# Fitting a nanobody to a HigA antitoxin

A phenylalanine near the end of a helix is the landmark of this site, offering a broad aromatic face among leucines and charged side chains. It belongs to the target, a HigA family addiction module antitoxin from Pseudomonadota, shown here as what may be a single domain. The binder is a 116-residue nanobody.

Target sequence: MTSLQVPVHPGEILKHEFLDELGLSAGRLARHIHVPRTRIERLVKEETSMTVDTATRLSKAFGTSVEFWINL

Starting binder: QVQLQESGGGLVQAGGSLRLSCAASGNTSSILYVGWYRQAPGKEREFVAGILGDLTLYADSVKGRFTISRDNAKNTVYLQMNSLKPEDTAVYYCAAKLRGSLNLYWGQGTQVTVSS

Co-folded model of the target and the binder:
């Protein structure tokens, strides 16, 4: 996106457009994609950045591209 | 796009069972997730159960009583509802999330009424 918009942290998208909407908890997602629960929790709280490893795992889980998560 | 049609609702006595069906048509290969939601009169729509790939998800209020399943050959997701209670009375909606989309696509809903 090249418009004049406030950047959205990828954790916000993960929480609101995926976890909350689908009834999926951070812990349940973490177990599903084989990462520590705290990795997903910190991402949702916007305390850490999206990593390539996490983006790759989320892309497989949700059918997105890796670039969707990285370029947010 | 995708179209969703719910069926299987009706009137049932408490303790009984119903099976809801959510039949999908259109671009069904794009479906990532199917969920069941319900809305009782005067209440907000709430999550009931969902299936994301092989992962099944349940609201605490229905865990152990409801089972979600999928028949890919028929492009249909089922909600088996056992041990029904009057508080399960609601319009039940199925919804789908497509790959790469931020939006849910909703069915028209089917009424479930549980009498005491």
């Amino acid at each position: 996106m090249t418009s004049l918009q406030v950047p959205v942290h990828p954790g916000e998208i993960l929480k609101h457009e995926f976890l909350d909407e689908l009834g999926l908890s951070a812990g349940r997602l973490a177990r599903h994609i084989h990462v520590p629960r705290t990795r997903i929790e910190r991402l949702v709280k916007e305390e850490t950045s999206m990593t390539v490893d996490t983006a790759t795992r989320l892309s497989k889980a949700f059918g997105t591209s890796v670039e969707f998560w990285i370029n947010l | 796009q995708v179209q969703l049609q719910e069926s299987g609702g009706g009137l049932v006595q408490a303790g009984g069972s119903l099976r809801l069906s959510c039949a999908a048509s259109g671009n069904t290969s794009s479906i990532l997730y199917v969920g069941w939601y319900r809305q009782a009169p005067g209440k907000e729509r709430e999550f009931v159960a969902g299936i994301l790939g092989d992962l099944t998800l349940y609201a605490d209020s229905v865990k152990g009583r409801f089972t979600i399943s999928r028949d890919n050959a028929k492009n249909t997701v089922y909600l088996q509802m056992n041990s029904l209670k009057p508080e399960d009375t609601a319009v039940y909606y199925c919804a789908a999330k497509l790959r790469g989309s931020l939006n849910l696509y909703w069915g028209q809903g089917t009424q479930v009424t549980v009498s005491s």

Numbering is sequential along each chain, not by an antibody scheme. The landmark is target F62, and the site also takes in target E17, F18, E21, L22, L24, R28 and H32. All structures and effects on binding here are computational predictions, not measurements. Each mutant is made from the parent, the best design so far, and replaces it only if predicted to bind better. Mutations always refer to the binder.

## 1. L52F, K97S, L104I

In CDR2, L52 grazes target L22, L24, A61 and F62. In CDR3, K97 forms a salt bridge with target E21, hydrogen-bonds to the E17 backbone and lies against F18 and L22, while L104 rests on target E21.

This mutant is likely a far poorer binder than the parent. It has no reliable pose, so its contacts cannot be read. Serine may be too short to replace the lysine, but the three effects cannot be separated.

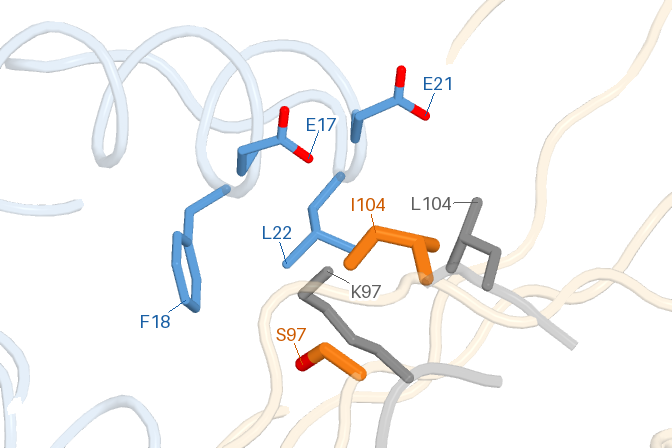
K97S and L104I beside target E17, F18, E21 and L22, with old side chains gray, new ones orange and target residues blue. Dashes in these pictures mark polar contacts in a single prediction; a bond that most other predictions lack is treated as absent in the text.

## 2. L32A, L57V, G100T

L32 in CDR1 leans on target F62, L57 in CDR2 meets target L24, and G100 in CDR3 brushes target F62 and G63.

Carrying these mutations, the binder is predicted to form a much weaker interaction, with no dependable placement. Shortening two leucines may remove useful hydrophobic surface, and threonine restricts a loop more than glycine does.

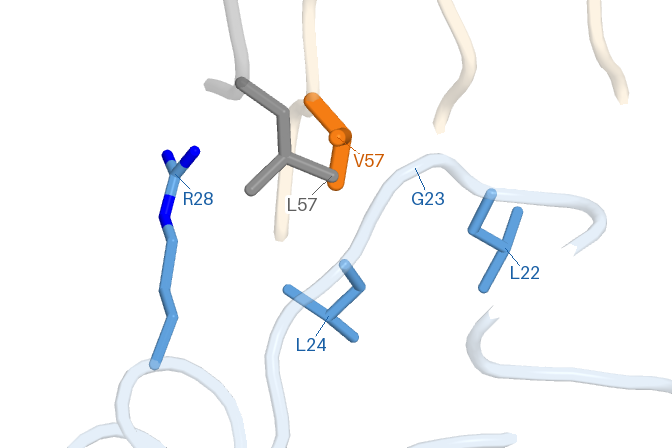
L57V with target L22, G23, L24 and R28.

## 3. L55M, G100P

L55 in CDR2 sits against target H32, and G100 lies lightly on target F62 and G63.

The predicted outcome for binding is a decline, and the docking is uncertain. Proline restricts the backbone and lacks an amide hydrogen, which could disturb CDR3, though the more flexible methionine may also contribute.

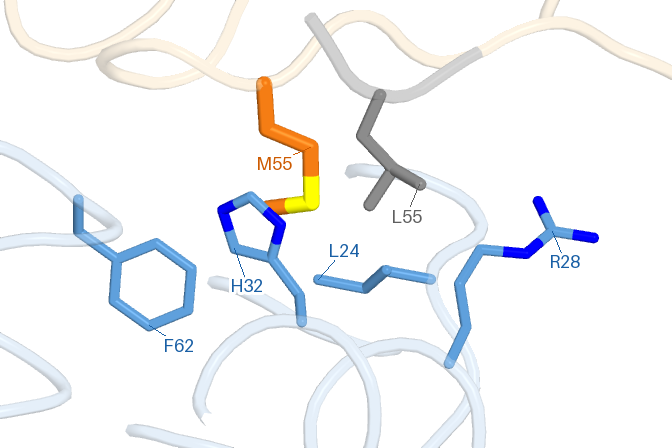
L55M with target L24, R28, H32 and F62.

## 4. L57F, L104F

These leucines touch target L24 and E21, respectively.

With both turned to phenylalanine, the modelled complex shows severely impaired binding. No trustworthy pose emerges to show whether either ring fits badly.

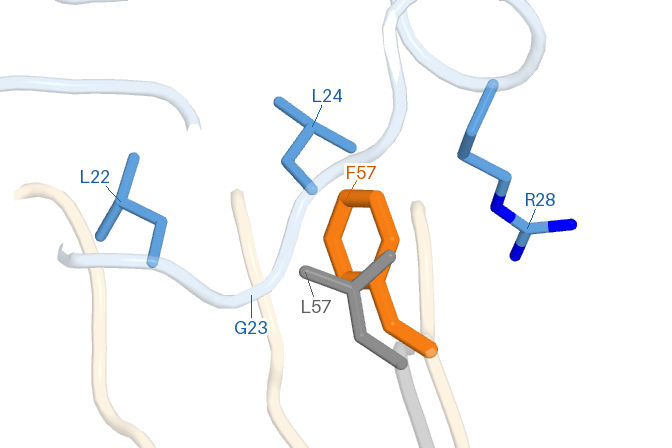
L57F with target L22, G23, L24 and R28.

## 5. L57I, N103G

L57 contacts target L24, while N103 in CDR3 has no lasting contact with the target.

Predicted binding far surpasses that of the parent, and this mutant becomes the new parent. I57 still meets target L24, and G103 just reaches target E17 and E21. Such modest contact changes do not explain the gain. Glycine may let CDR3 settle more comfortably, or isoleucine may fit more snugly.

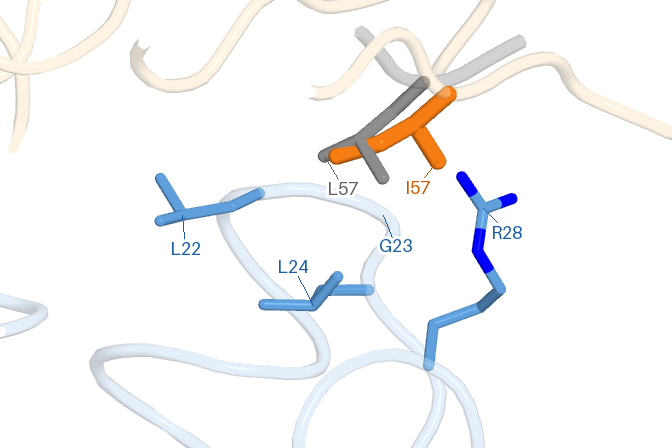
L57I with target L22, G23, L24 and R28.

## 6. L32D, Y33R, T56S

L32 rests on target F62. Its CDR1 neighbor Y33 lies against target L22 and hydrogen-bonds to that residue's backbone. In CDR2, the T56 backbone hydrogen-bonds to target R28.

Computed binding goes down sharply, and the binder cannot be placed with confidence. Two charges introduced beside nonpolar target residues are a plausible cause, since burying a charge costs it its water.

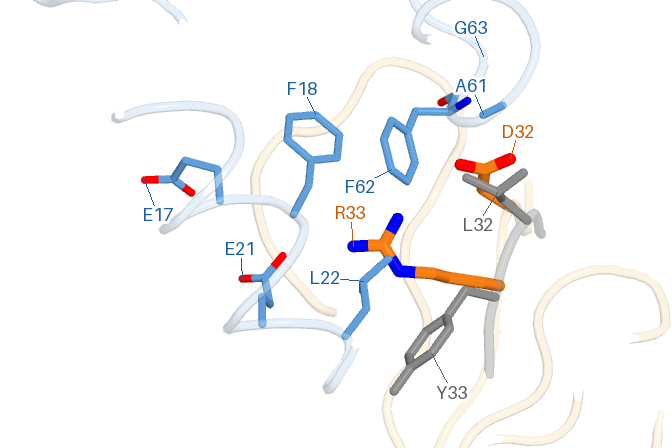
Y33R and L32D, overlaid on the parent's pose, with target E17, F18, E21, L22, A61, F62 and G63.

## 7. L32V, K97L, L102V

L32 touches target F62, and K97 still has its salt bridge to target E21 and hydrogen bond to the E17 backbone. L102 in CDR3 lies against target E17 and F18.

This mutant is likely a far better binder and takes over as parent. L97 gives up the polar interactions and nestles against target F18 and F62. V102 adds target F68 to the E17 and F18 contacts, V32 only skims target F62 and G63, and L104 largely leaves target E21.

The salt bridge is evidently dispensable here. A leucine may suit two phenylalanines better than a lysine does, although the credit belongs to all three mutations together.

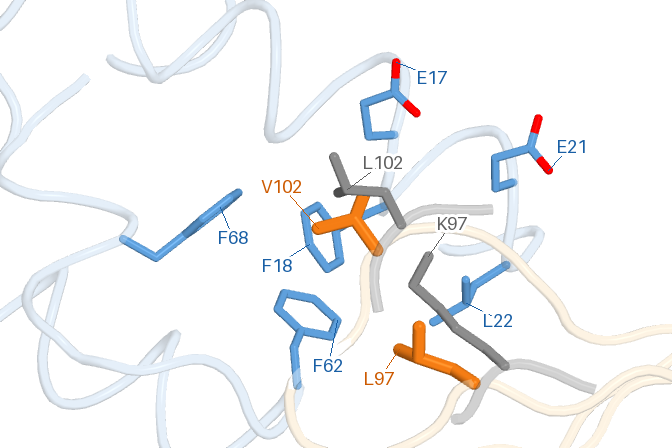
K97L and L102V with target E17, F18, E21, L22, F62 and F68.

## 8. Y33E, L55A, R99S

Y33 holds target L22 by side-chain contact and a hydrogen bond, L55 meets target H32, and R99 in CDR3 lies against target G63.

The mutant's predicted interaction is much weaker than the parent's, and its pose is unresolved. All three side chains shrink, and glutamate could bring a negative charge close to target E21. Either effect might hurt.

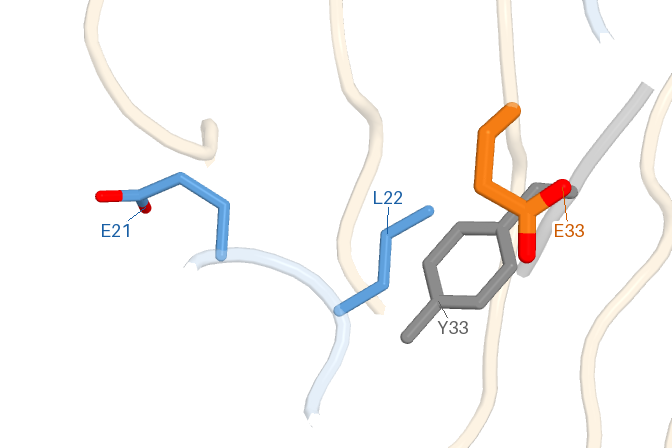
Y33E with target E21 and L22.

## 9. L52F, R99Y

In this parent, L52 presses on target F62 and R99 on target G63.

The computed outcome is a large decline. Yet F52 reaches target L24, H32 and F62, Y99 touches target F62 and G63, and L55 and L97 add contacts with target R28 and L22, respectively. The backbone hydrogen bond of G100 moves from target G63 to F62. That shift suggests the rings displace CDR3, so more contact need not mean a better fit.

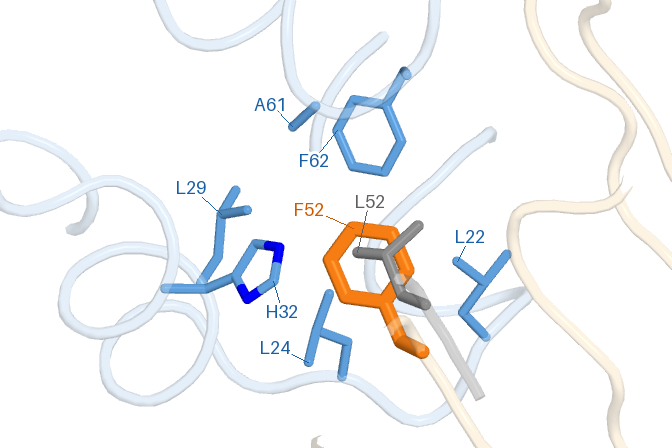
L52F with target L22, L24, L29, H32, A61 and F62.

## 10. Y33V, I57T, L97T

Y33 engages target L22, I57 meets target L24, and L97 lies against target F18 and F62.

Following these mutations, predicted binding is greatly impaired and no convincing pose remains. Valine cannot make the tyrosine's hydrogen bond, and the threonines put small polar groups beside hydrophobic partners, probably weakening several anchors at once.

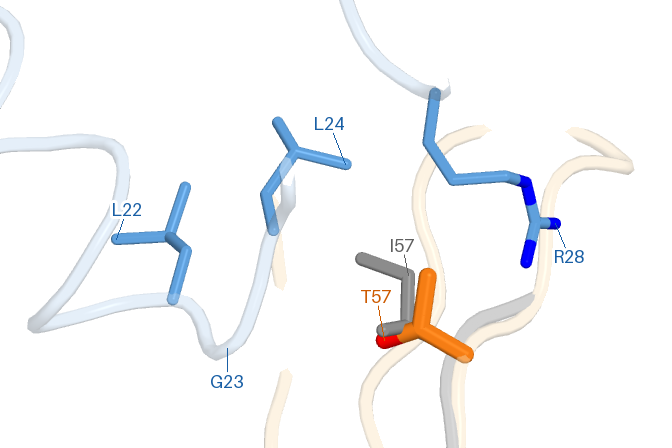
I57T, overlaid on the parent's pose, with target L22, G23, L24 and R28.

## 11. L55I, L104F

L55 contacts target H32, while L104 now only grazes target E21 and L22.

Modelled binding trails far behind the parent's, without a credible pose. L104F also appears in mutant 4, which makes it a suspect, but isoleucine's branching near the backbone could equally upset CDR2.

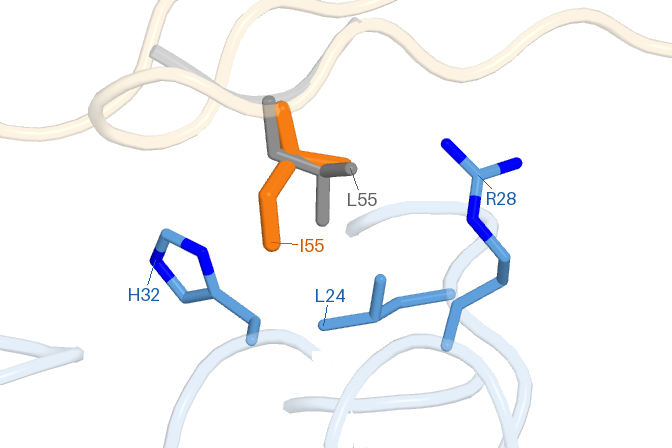
L55I, overlaid on the parent's pose, with target L24, R28 and H32.

## 12. T56L, I57Y

T56 hydrogen-bonds through its backbone to target R28, and I57 rests on target L24.

Predicted binding goes up, making this the new parent. Y57 spreads across target G23, L24 and R28 and hydrogen-bonds to the L22 backbone, while L56 has no persistent contact. L55 also reaches target R28, and the binder's framework K63 comes near that arginine, a potentially unfavorable pairing of like charges.

Tyrosine's ring and hydroxyl plausibly drive the gain by covering the target loop and binding its backbone, though T56L may help indirectly.

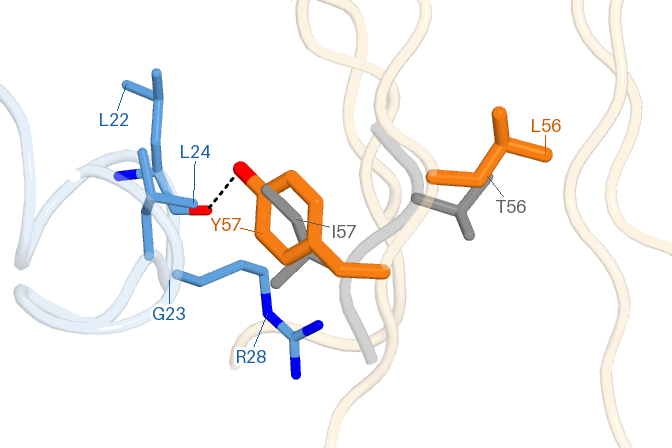
I57Y and T56L with target L22, G23, L24 and R28.

## 13. Y33Q, L97Y

Y33 is hydrogen-bonded to the backbone of target L22, and L97 sits against target F18 and F62.

This mutant is likely a poorer binder than the parent. Q33 touches target L22 without the hydrogen bond, and Y97 contacts target F18, L22 and F62. G100 loses its bond to target G63, and V102 leaves target E17 and F18, suggesting that the larger residue at 97 pushes CDR3 out of place.

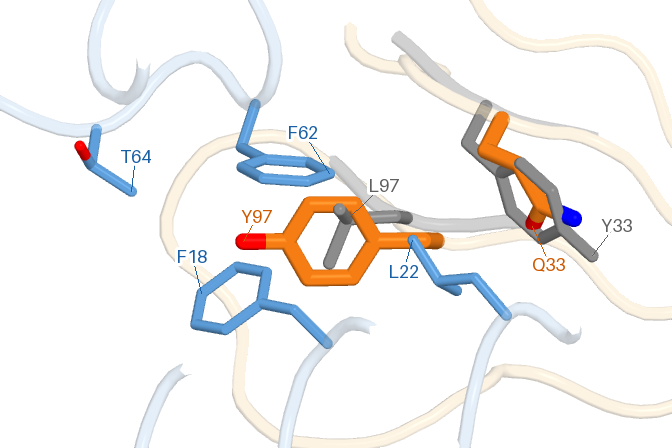
L97Y and Y33Q with target F18, L22, F62 and T64.

## 14. V32K, Y33I

V32 skims target F62 and G63, next to Y33 on target L22.

The mutant is expected to interact far more weakly. K32 lies along target F62 and G63 and hydrogen-bonds to the K60 backbone, while I33 touches target L22 and F62 but makes no hydrogen bond. L52 shifts from target F62 to L24 and H32, L55 loses target H32, and V102 loses target E17. This rearrangement may cost more than the new contacts return.

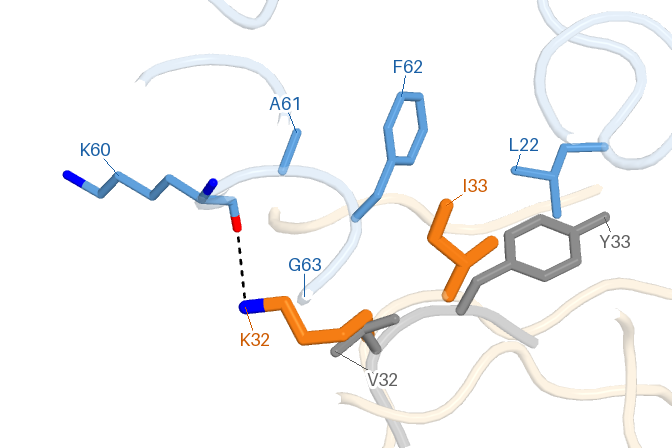
V32K and Y33I with target L22, K60, A61, F62 and G63.

## 15. Y33H, Y57E

Both tyrosines hydrogen-bond to the backbone of target L22, and Y57 also covers target G23, L24 and R28.

The predicted result is a decline. H33 still touches target L22, and E57 meets target L24 and forms a salt bridge with R28. The L56 backbone also bonds to that arginine, and binder K63 moves away from it. These gains apparently fail to compensate for losing both tyrosines and their hydrogen bonds.

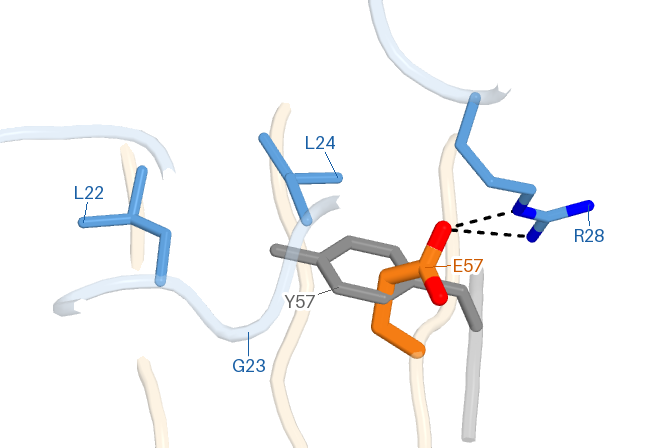
Y57E with target L22, G23, L24 and R28.

## 16. L52I, Y57S

L52 leans on target F62, and Y57 spans the target from L22 to L24 and across to R28.

The modelled complex shows heavily impaired binding. I52 keeps the F62 contact, but S57 scarcely reaches target G23, L24 and R28, and V102 loses target E17. Serine has a hydroxyl but probably lacks the length and surface to stand in for tyrosine, though L52I may share the blame.

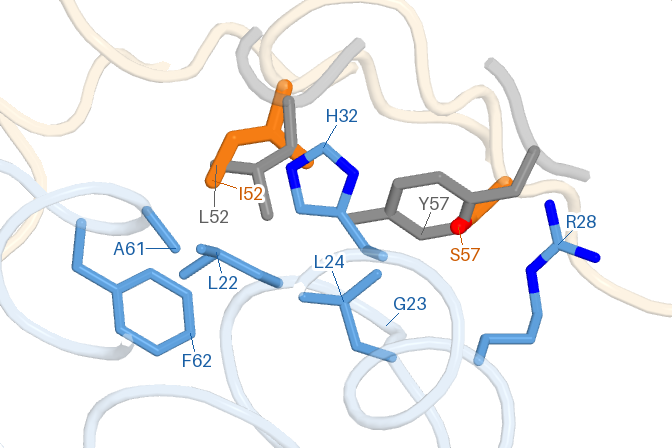
L52I and Y57S with target L22, G23, L24, R28, H32, A61 and F62.

## 17. Y33Q, Y57L, G100E

Y33 and Y57 each hydrogen-bond to the backbone of target L22, and G100 makes a backbone-to-backbone hydrogen bond with target G63.

Predicted binding falls far short of the parent's, and the pose is uncertain. The mutant removes both tyrosines and adds a charged side chain where the two backbones meet, so it may disturb all three bonds.

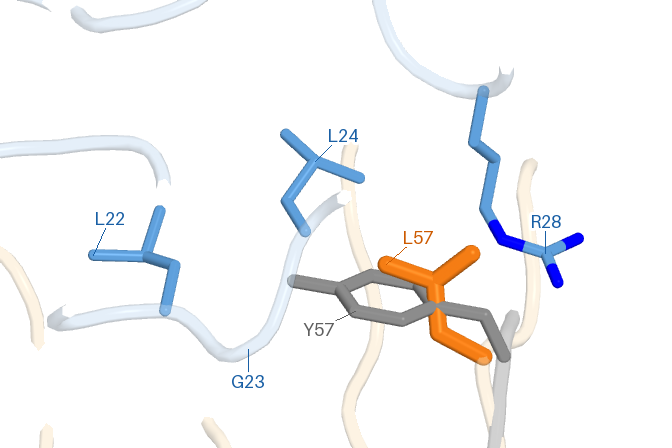
Y57L, overlaid on the parent's pose, with target L22, G23, L24 and R28.

## 18. V32M, Y33M

V32 makes slight contact with target F62 and G63, and Y33 both touches and hydrogen-bonds to target L22.

Computed binding stays about where it was, so the parent is kept. M32 lies more fully against target F62 and G63, M33 retains the L22 contact without the hydrogen bond, and L52 gains target H32. Added nonpolar contact may offset the missing bond, so Y33 is not indispensable.

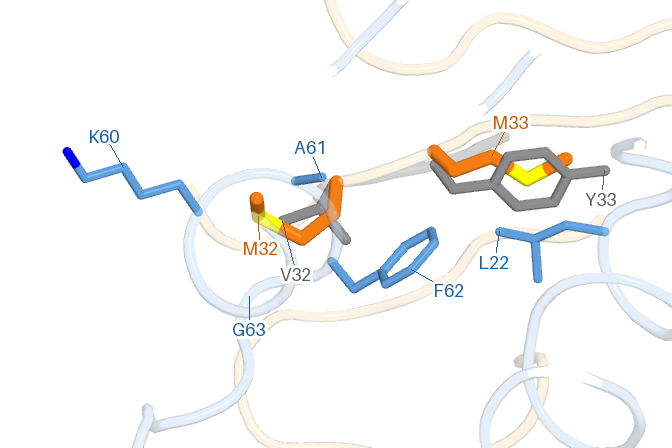
V32M and Y33M with target L22, K60, A61, F62 and G63.

## The resulting design

The best design is mutant 12, which carries L32V, T56L, L57Y, K97L, L102V and N103G relative to the start. Its interface is modelled with confidence, and it is predicted to bind far better than the starting nanobody.

Final binder: QVQLQESGGGLVQAGGSLRLSCAASGNTSSIVYVGWYRQAPGKEREFVAGILGDLLYYADSVKGRFTISRDNAKNTVYLQMNSLKPEDTAVYYCAALLRGSVGLYWGQGTQVTVSS

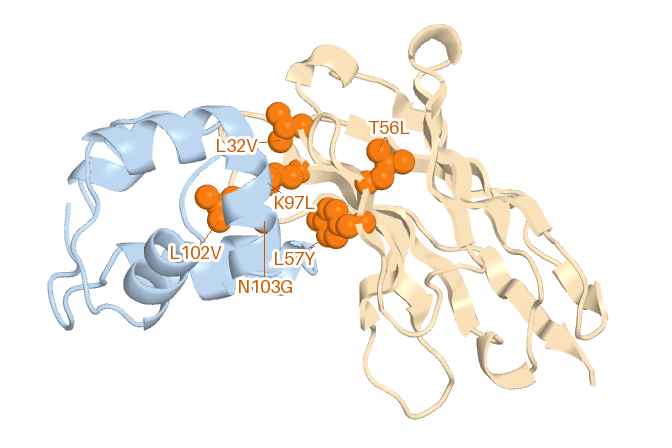
The whole final complex, with the target pale blue, the binder pale orange and the side chains that differ from the start as orange spheres.

## What this target wants

The predictions favor compact aliphatic side chains against the target's phenylalanines: binder L97 on F18 and F62, V102 on F18 and F68, and L52 on F62. They also favor hydrogen bonds to the target's backbone, from binder Y33 and Y57 to L22, framework Y37 to E21, and G100 to G63. Position 33 tolerates methionine when 32 is methionine too. Binder F47 against target L22 and G23, L55 against R28 and H32, and R99 against G63 round out the interface, and the best design has glycine at 103.

Mutants with aromatic rings at binder positions 52, 97 or 104, small side chains at 57, charges at 32 or 33, or replacements for L55 or G100 all fare worse in the models. Every mutation is tested alongside others, so these are cautions about combinations. Overall, the predictions favor close nonpolar fit and backbone hydrogen bonds over salt bridges to target E21 or R28.